# Editing a nanobody against a Hymenobacter viral A-type inclusion protein

The target is the viral A-type inclusion protein from Hymenobacter: MLLACQSTPEQSPTGGPAPENTRAAVLQHHDALMARLNGLVQEQLRSKGQLKTLARDTAPEALRRPEARRLRRLLGGLRAAEEAMMTWMHQYQEPDTARLTAHQYEDFWATEAEELRALDRLMSQALDSARTVR

The starting nanobody, numbered sequentially rather than by an antibody scheme: QVQLVESGGGLVQPGGSLRLSCAASGRTFRLWIINWVRQPPGKGLEWVSGIDPGGSFTTYADSVEGRFTIIRDNDKKMVYLQMTSLKTEDTAVYYCAKGAAFFNVEVLDYEGQGTQVTVSS

Modelled complex:
């Protein structure tokens, strides 16, 4: 293994990683997203309940079908956001600093930061879509 | 940073079949909902189909339901649109787009040049 120069610093005076791309920032961002996970679950439960109510409606299917389709698409987005968060958690491994150069270590955290920004957009858009139908 | 490149378009007769491909780059591909949208000549964008990150939930516009099938392969970073029973109304430039929702073209990210499908006798 080539030299691992040091642990990733939180800040560097020059040329260091951007503040949002450090280990500490990535883990803090992840924790913030995890705090919103209950909202995704609650909106999923609400959407499933609305589908059950619609299924008990005696109106013709042609009148019920557009609303059912809208709810299933909304539920699909909410599930996608939850699954993405769970996947990140299950695949996360702390990098082995004995095996990485300083640049590889910085690249690892920059990549994780990019992934969490994508998750943030996914989660926020799903919750915003659910909010507009309340 | 996911980039999507479309291919597989062409000229086909009504009733024919065609498979479009969407090649992705970037490690966040597996996190996104992928949609196909199209732009018919002289018209705005129209949503066609979407598939969730795991591939287990698919949905289609009414105009293509039963004729088109969306498939994804996360290992190969590919999404496909298998089109059958093509009609002249399916003539359009087709784009694949990533997003956090199905069907809402206003929030979808697409950067590719698209692929032209022309259905003509």
């Amino acid at each position: 293994m080539l030299l691992a120069c040091q642990s990733t610093p939180e800040q560097s005076p020059t040329g260091g990683p951007a503040p949002e791309n450090t280990r500490a920032a990535v883990l803090q961002h992840h924790d913030a997203l995890m705090a919103r996970l209950n909202g995704l679950v609650q909106e999923q439960l609400r959407s499933k309940g609305q589908l059950k109510t619609l299924a008990r409606d005696t109106a013709p299917e042609a009148l019920r079908r557009p609303e059912a389709r809208r709810l299933r698409r909304l539920l699909g987005g909410l599930r996608a956001a939850e699954e993405a968060m769970m996947t990140w958690m299950h695949q996360y491994q702390e990098p082995d600093t004995a095996r990485l150069t300083a640049h590889q270590y910085e690249d690892f955290w920059a990549t994780e930061a990019e992934e969490l920004r994508a998750l943030d957009r996914l989660m926020s858009q799903a919750l915003d879509s659910a909010r507009t139908v309340r | 940073q996911v980039q999507l490149v479309e291919s597989g378009g062409g000229l086909v007769q009504p009733g024919g079949s065609l498979r479009l491909s969407c090649a992705a780059s970037g490690r966040t591909f597996r996190l996104w909902i992928i949609n196909w949208v199209r732009q018919p000549p002289g018209k705005g964008l129209e949503w066609v189909s979407g598939i969730d990150p795991g591939g287990s939930f698919t949905t289609y516009a009414d105009s293509v339901e039963g004729r088109f099938t969306i498939i994804r392969d996360n290992d190969k970073k590919m999404v496909y649109l298998q089109m059958t029973s093509l009609k002249t109304e399916d003539t359009a430039v087709y784009y694949c787009a990533k997003g956090a929702a199905f069907f809402n073209v206003e929030v979808l990210d697409y950067e590719g040049q698209g692929t032209q499908v022309t259905v003509s006798s």

Every structure and effect on binding described here comes from computation, not experiment.

## Step 1

The first edits are Ala100Arg and Phe103Glu. The binder's Ala100 rests against target Arg121, Leu122 and Gln125, and its Phe103 against target Arg73. Relative to the starting design, our baseline, predicted affinity decreases.

The variant has no reliable modelled pose, so its contacts are unknown. A long, positive side chain may fit poorly beside target Arg121.

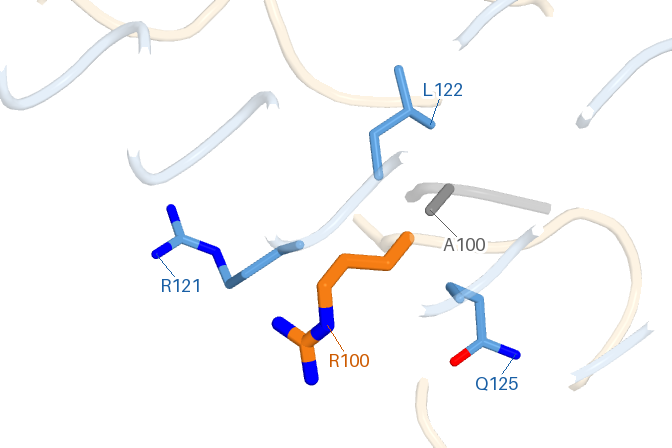
Ala100Arg, with the old side chain in gray, the new one in orange, and target Arg121, Leu122 and Gln125 in blue. Here and below, any dashes link polar atoms that lie close in one sampled model; the description keeps to bonds found in a majority of the models.

## Step 2

Ala100Arg now comes with Asp109Ser, which replaces the binder's salt-bridge partner for target Arg121. If the binder takes on both, its engagement with the target is expected to suffer.

The new contacts are uncertain, but adding a positive charge and removing a negative one near the same arginine could turn attraction into repulsion.

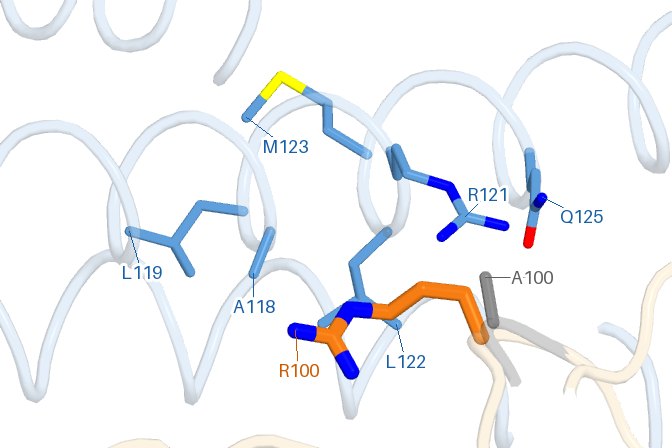
Ala100Arg laid onto the baseline's pose, near target Ala118, Arg121, Leu122 and Gln125.

## Step 3

Next come Arg27Tyr, Arg30Val and Asp52Glu. Binder Arg27 touches target Thr111, Arg30 hydrogen-bonds to target Gln91 and forms a salt bridge with Glu115, and Asp52 sits near the target's like-charged Glu83. In the prediction, these edits make the binder less sticky.

No dependable pose emerges. Valine cannot reproduce Arg30's polar bonds, and glutamate keeps the negative charge at 52, either of which may matter.

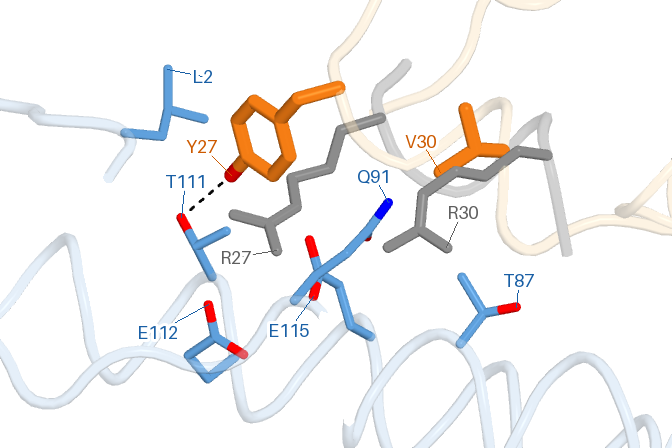
Arg27Tyr and Arg30Val, with target Gln91, Thr111 and Glu115.

## Step 4

Arg30Tyr and Ala100Thr change the binder's link to target Gln91 and Glu115 and its small contact beside target Leu122. Computed affinity falls below the baseline's.

The binder's placement is unresolved. Tyrosine cannot form a salt bridge, however, and branched threonine may need more room than alanine.

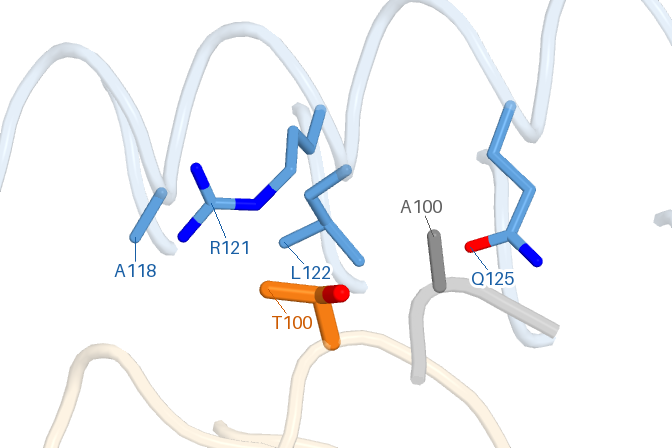
Ala100Thr, with target Ala118, Arg121, Leu122 and Gln125.

## Step 5

Asp52His replaces the acid near target Glu83, while Phe57Tyr adds a hydroxyl to the ring lying on target Arg73 and Gly76. With this pair, engagement is predicted to be impaired.

Without a trustworthy pose, the cause is unclear. Removing an apparent charge repulsion is not enough in this combination.

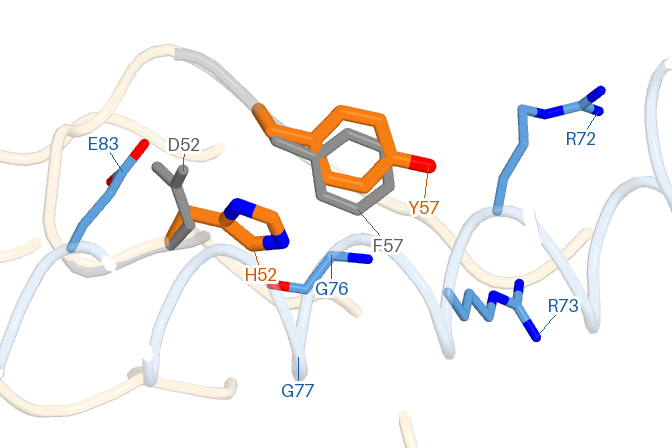
Phe57Tyr and Asp52His laid onto the baseline's pose, near target Arg73, Gly76 and Glu83.

## Step 6

Arg30Leu and Ala100Val put branched hydrocarbons where the binder meets target Glu115 and Leu122, respectively. They render the modelled binder less sticky, so the starting design remains the baseline.

The geometry is again uncertain, though a lost salt bridge and crowding at 100 are plausible costs.

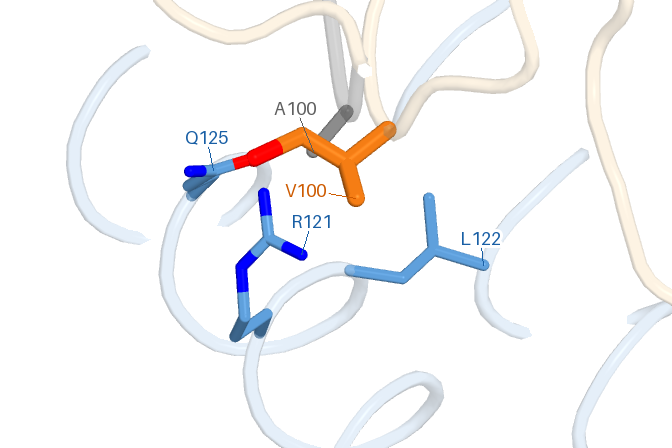
Ala100Val, with target Arg121, Leu122 and Gln125.

## Step 7

Leu31Asn and Pro53Asn replace a leucine touching target Glu115 and a proline touching target Ala80. Predicted affinity increases, and both edits enter the baseline.

Binder Asn31 hydrogen-bonds to target Glu115, while Asn53 only grazes target Ala80, Glu83 and Ala84. Elsewhere, binder Val107 gains a backbone hydrogen bond to target Gln125 and Ala100 reaches target Gly77, although Trp32 leaves target Ala118 and Arg121. The added hydrogen bonds may outweigh that lost packing.

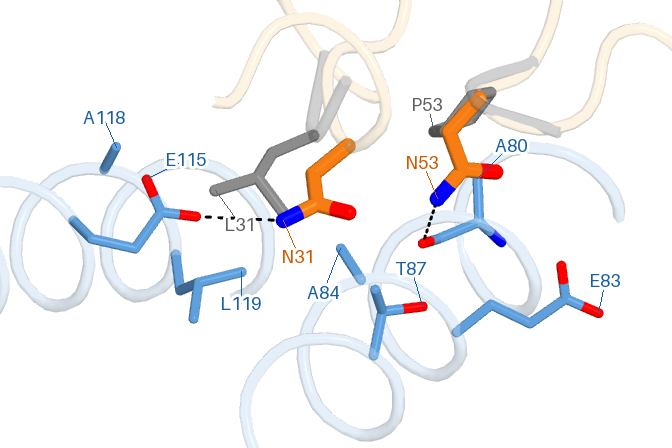
Leu31Asn and Pro53Asn, with target Ala80, Glu83, Ala84 and Glu115.

## Step 8

Lys98Gln, Gly99Asn and Ala101Asn alter the binder's third binding loop. Lys98 lies near the target's similarly positive Arg121, Gly99 brushes target Leu122 and Gln125, and Ala101 brushes target Gln125 and Ser129. If the binder takes on all three, its engagement is expected to be severely impaired.

No convincing pose is found. Despite their light contacts, the small residues may let this loop bend and lie close to the target helix.

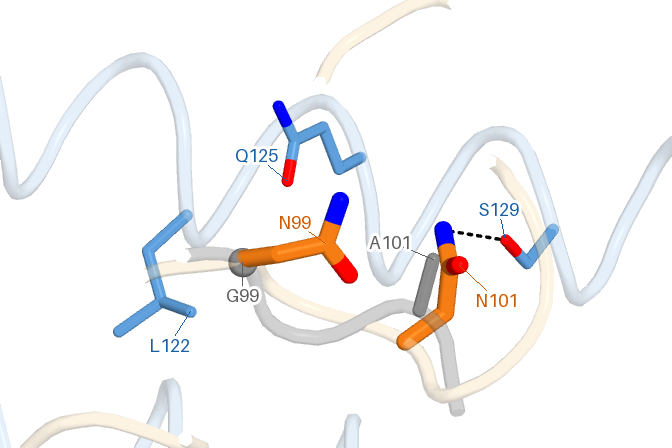
Ala101Asn and Gly99Asn, with target Leu122, Gln125 and Ser129.

## Step 9

Ile33Val and Phe103Gly both shrink binder side chains. Ile33 contacts target Ala80 and Leu122, and Phe103 contacts target Arg73 and Val133. The pair makes the binder far stickier in the prediction and is carried forward.

Val33 keeps only the contact with target Leu122, and Gly103 has no consistent partner, so the contacts do not explain the gain. Less bulk or a more flexible loop might help the binder settle.

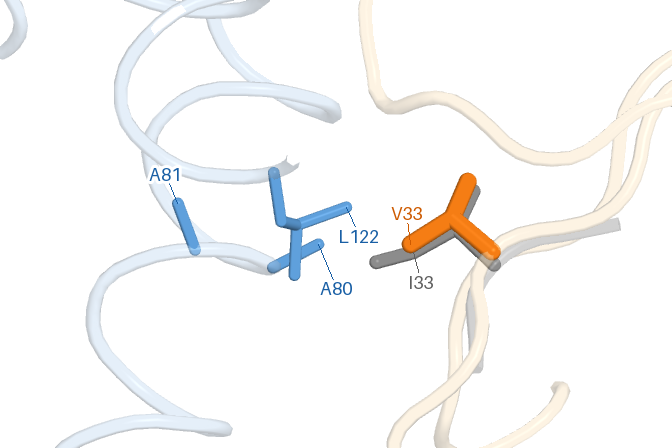
Ile33Val, with target Ala80, Ala81 and Leu122.

## Step 10

Asp52Asn neutralizes the acid near target Glu83, and Ala101Lys lengthens a side chain that skims target Gln125 and Ser129. Against the new baseline, computed affinity drops sharply.

The variant cannot be placed with confidence. As in step 8, a larger residue at 101 may disturb the loop, though the edit at 52 could also be responsible.

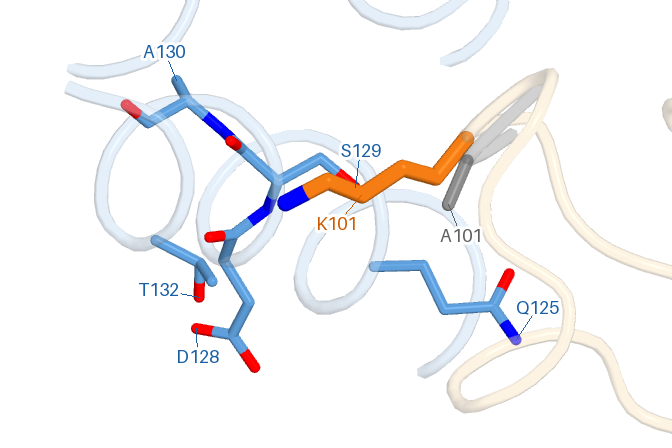
Ala101Lys laid onto the baseline's pose, near target Gln125, Asp128 and Ser129.

## Step 11

This step combines Val33Ile, Asn53Pro and Ala100Val. Binder Val33 touches target Leu122, and Asn53 now hydrogen-bonds to the backbone of target Ala80. Binder Ala100 nestles among target Gly77, Leu122 and Ala126, with a backbone hydrogen bond to Gln125. With these edits, engagement is predicted to be greatly weakened.

There is no reliable structure to inspect, but every variant that enlarges Ala100 has lost ground, suggesting a space that fits little more than a methyl group.

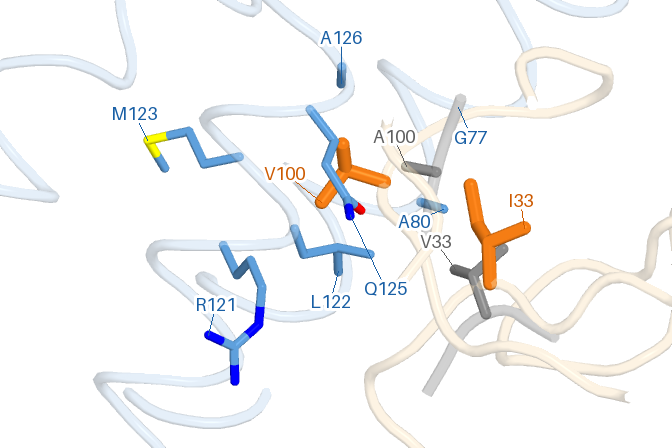
Ala100Val and Val33Ile laid onto the baseline's pose, near target Gly77, Ala80, Leu122 and Ala126.

## Step 12

The edits are Thr28Ser, Asn31Phe and Asn53Pro. In the baseline, Thr28 touches target Glu115, Asn31 now rests on target Ala84, and Asn53 bonds to target Ala80. Together, the edits render the modelled binder stickier, and all three are kept.

Phe31 spreads across target Ala84, Thr87, Trp88, Glu115 and Leu119, a largely nonpolar patch that probably suits an aromatic ring. Ser28 touches target Glu114 and Glu115, and binder Arg27 gains a salt bridge to target Asp107. These gains may offset the hydrogen bond that Pro53 cannot make.

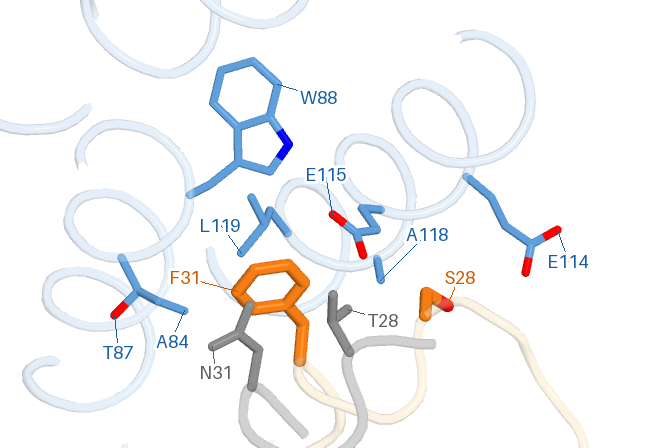
Asn31Phe and Thr28Ser, with target Ala84, Trp88, Glu114, Glu115 and Leu119.

## Step 13

Ser28His enlarges the residue beside target Glu114 and Glu115, and Phe31Tyr adds a hydroxyl to the ring against target Trp88 and Leu119. Predicted affinity decreases, and the baseline stands.

His28 hydrogen-bonds to target Glu112, while Tyr31 keeps most of the patch but loses target Glu115. Binder Arg27 trades target Asp107, Thr111 and Glu114 for a salt bridge with Glu112. That rearrangement, or the cost of burying a hydroxyl, may explain the decline.

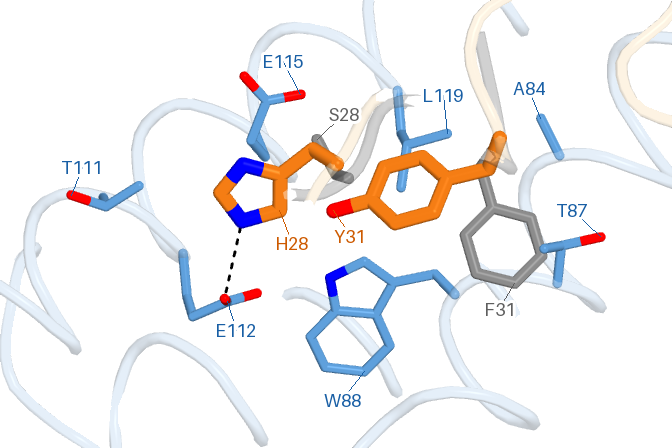
Phe31Tyr and Ser28His, with the old binder laid onto the new pose near target Trp88, Glu112, Glu115 and Leu119.

## Step 14

Arg30Gly, Pro53Leu and Phe102Leu come together. Binder Arg30 bonds to target Gln91 and Glu115, Pro53 lightly meets target Ala80 and Leu122, and Phe102 covers target Arg73, Gly76 and Gly77. If the binder adopts these edits, its engagement is expected to suffer badly.

No clear pose results. Glycine gives up arginine's bonds, and leucine may cover the target's glycine pair less well than a flat ring does.

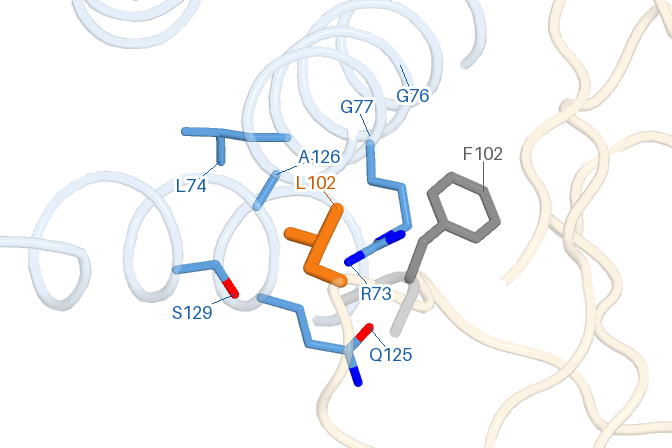
Phe102Leu, with target Arg73, Gly76 and Gly77.

## Step 15

Ser28Thr and Pro53Asn replace the serine against target Glu114 and Glu115 and the proline grazing target Ala80 and Leu122. In the prediction, they make the binder stickier, and both are kept.

Thr28 lies against target Glu115 and Ala118, and Asn53 regains its hydrogen bond to the backbone of target Ala80. Binder Arg27 moves its salt bridge to target Glu115, and Trp32 again meets target Ala118 and Arg121. The restored bond and packing plausibly share the credit.

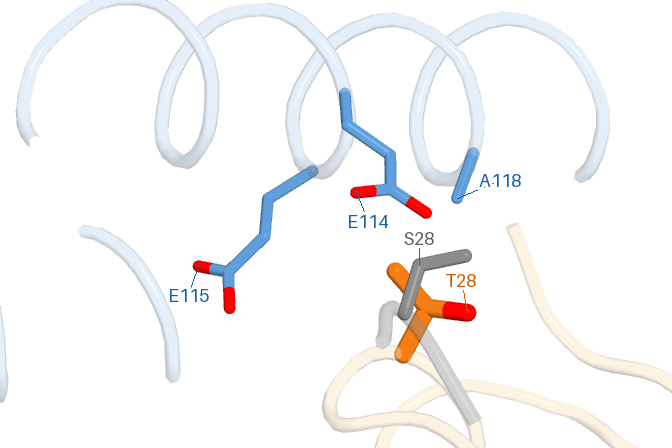
Ser28Thr, with target Glu114, Glu115 and Ala118.

## What this target wants

The best design overall comes from step 15: QVQLVESGGGLVQPGGSLRLSCAASGRTFRFWVINWVRQPPGKGLEWVSGIDNGGSFTTYADSVEGRFTIIRDNDKKMVYLQMTSLKTEDTAVYYCAKGAAFGNVEVLDYEGQGTQVTVSS

It differs from the start by Leu31Phe, Ile33Val, Pro53Asn and Phe103Gly, and its predicted binding is far stronger, with a confidently modelled interface.

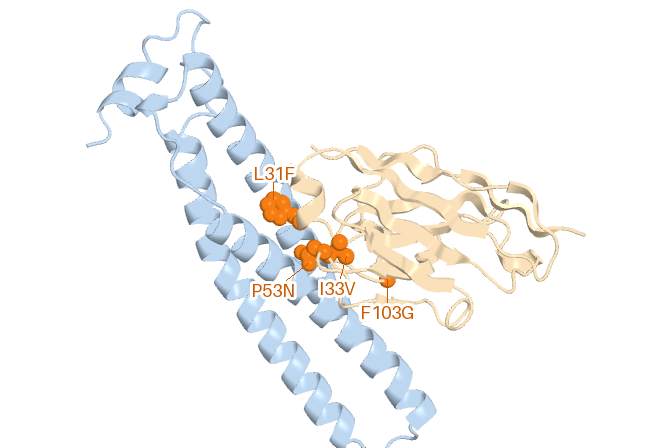
The final complex, with the target in pale blue, the binder in pale orange and side chains that differ from the start as orange spheres.

The predictions favor phenylalanine at binder position 31, against the target patch around Trp88 and Leu119. This preference can be isolated, since the best design differs from the step 9 baseline only by Asn31Phe. Other binder rings also carry the interface: Phe57 and Phe102 lie over target Arg73 and Gly76, and Trp32 meets target Ala118, Arg121 and Leu122.

Around that packing, the favored design matches charges. Binder Arg27 and Arg30 pair with target Glu115, Asp62 and Glu65 with target Arg69, and Asp109 with target Arg121. Binder Asn53 supplies a hydrogen bond to the target's backbone.

The predictions also favor small binder residues at 99 to 101, where the loop's backbone approaches target Gln125, and valine at 33 together with glycine at 103. They argue against enlarging Ala100 or Ala101, removing Arg30's charge, or replacing Asp52 simply because it lies near another acid, although each of those warnings rests on edits made in combination.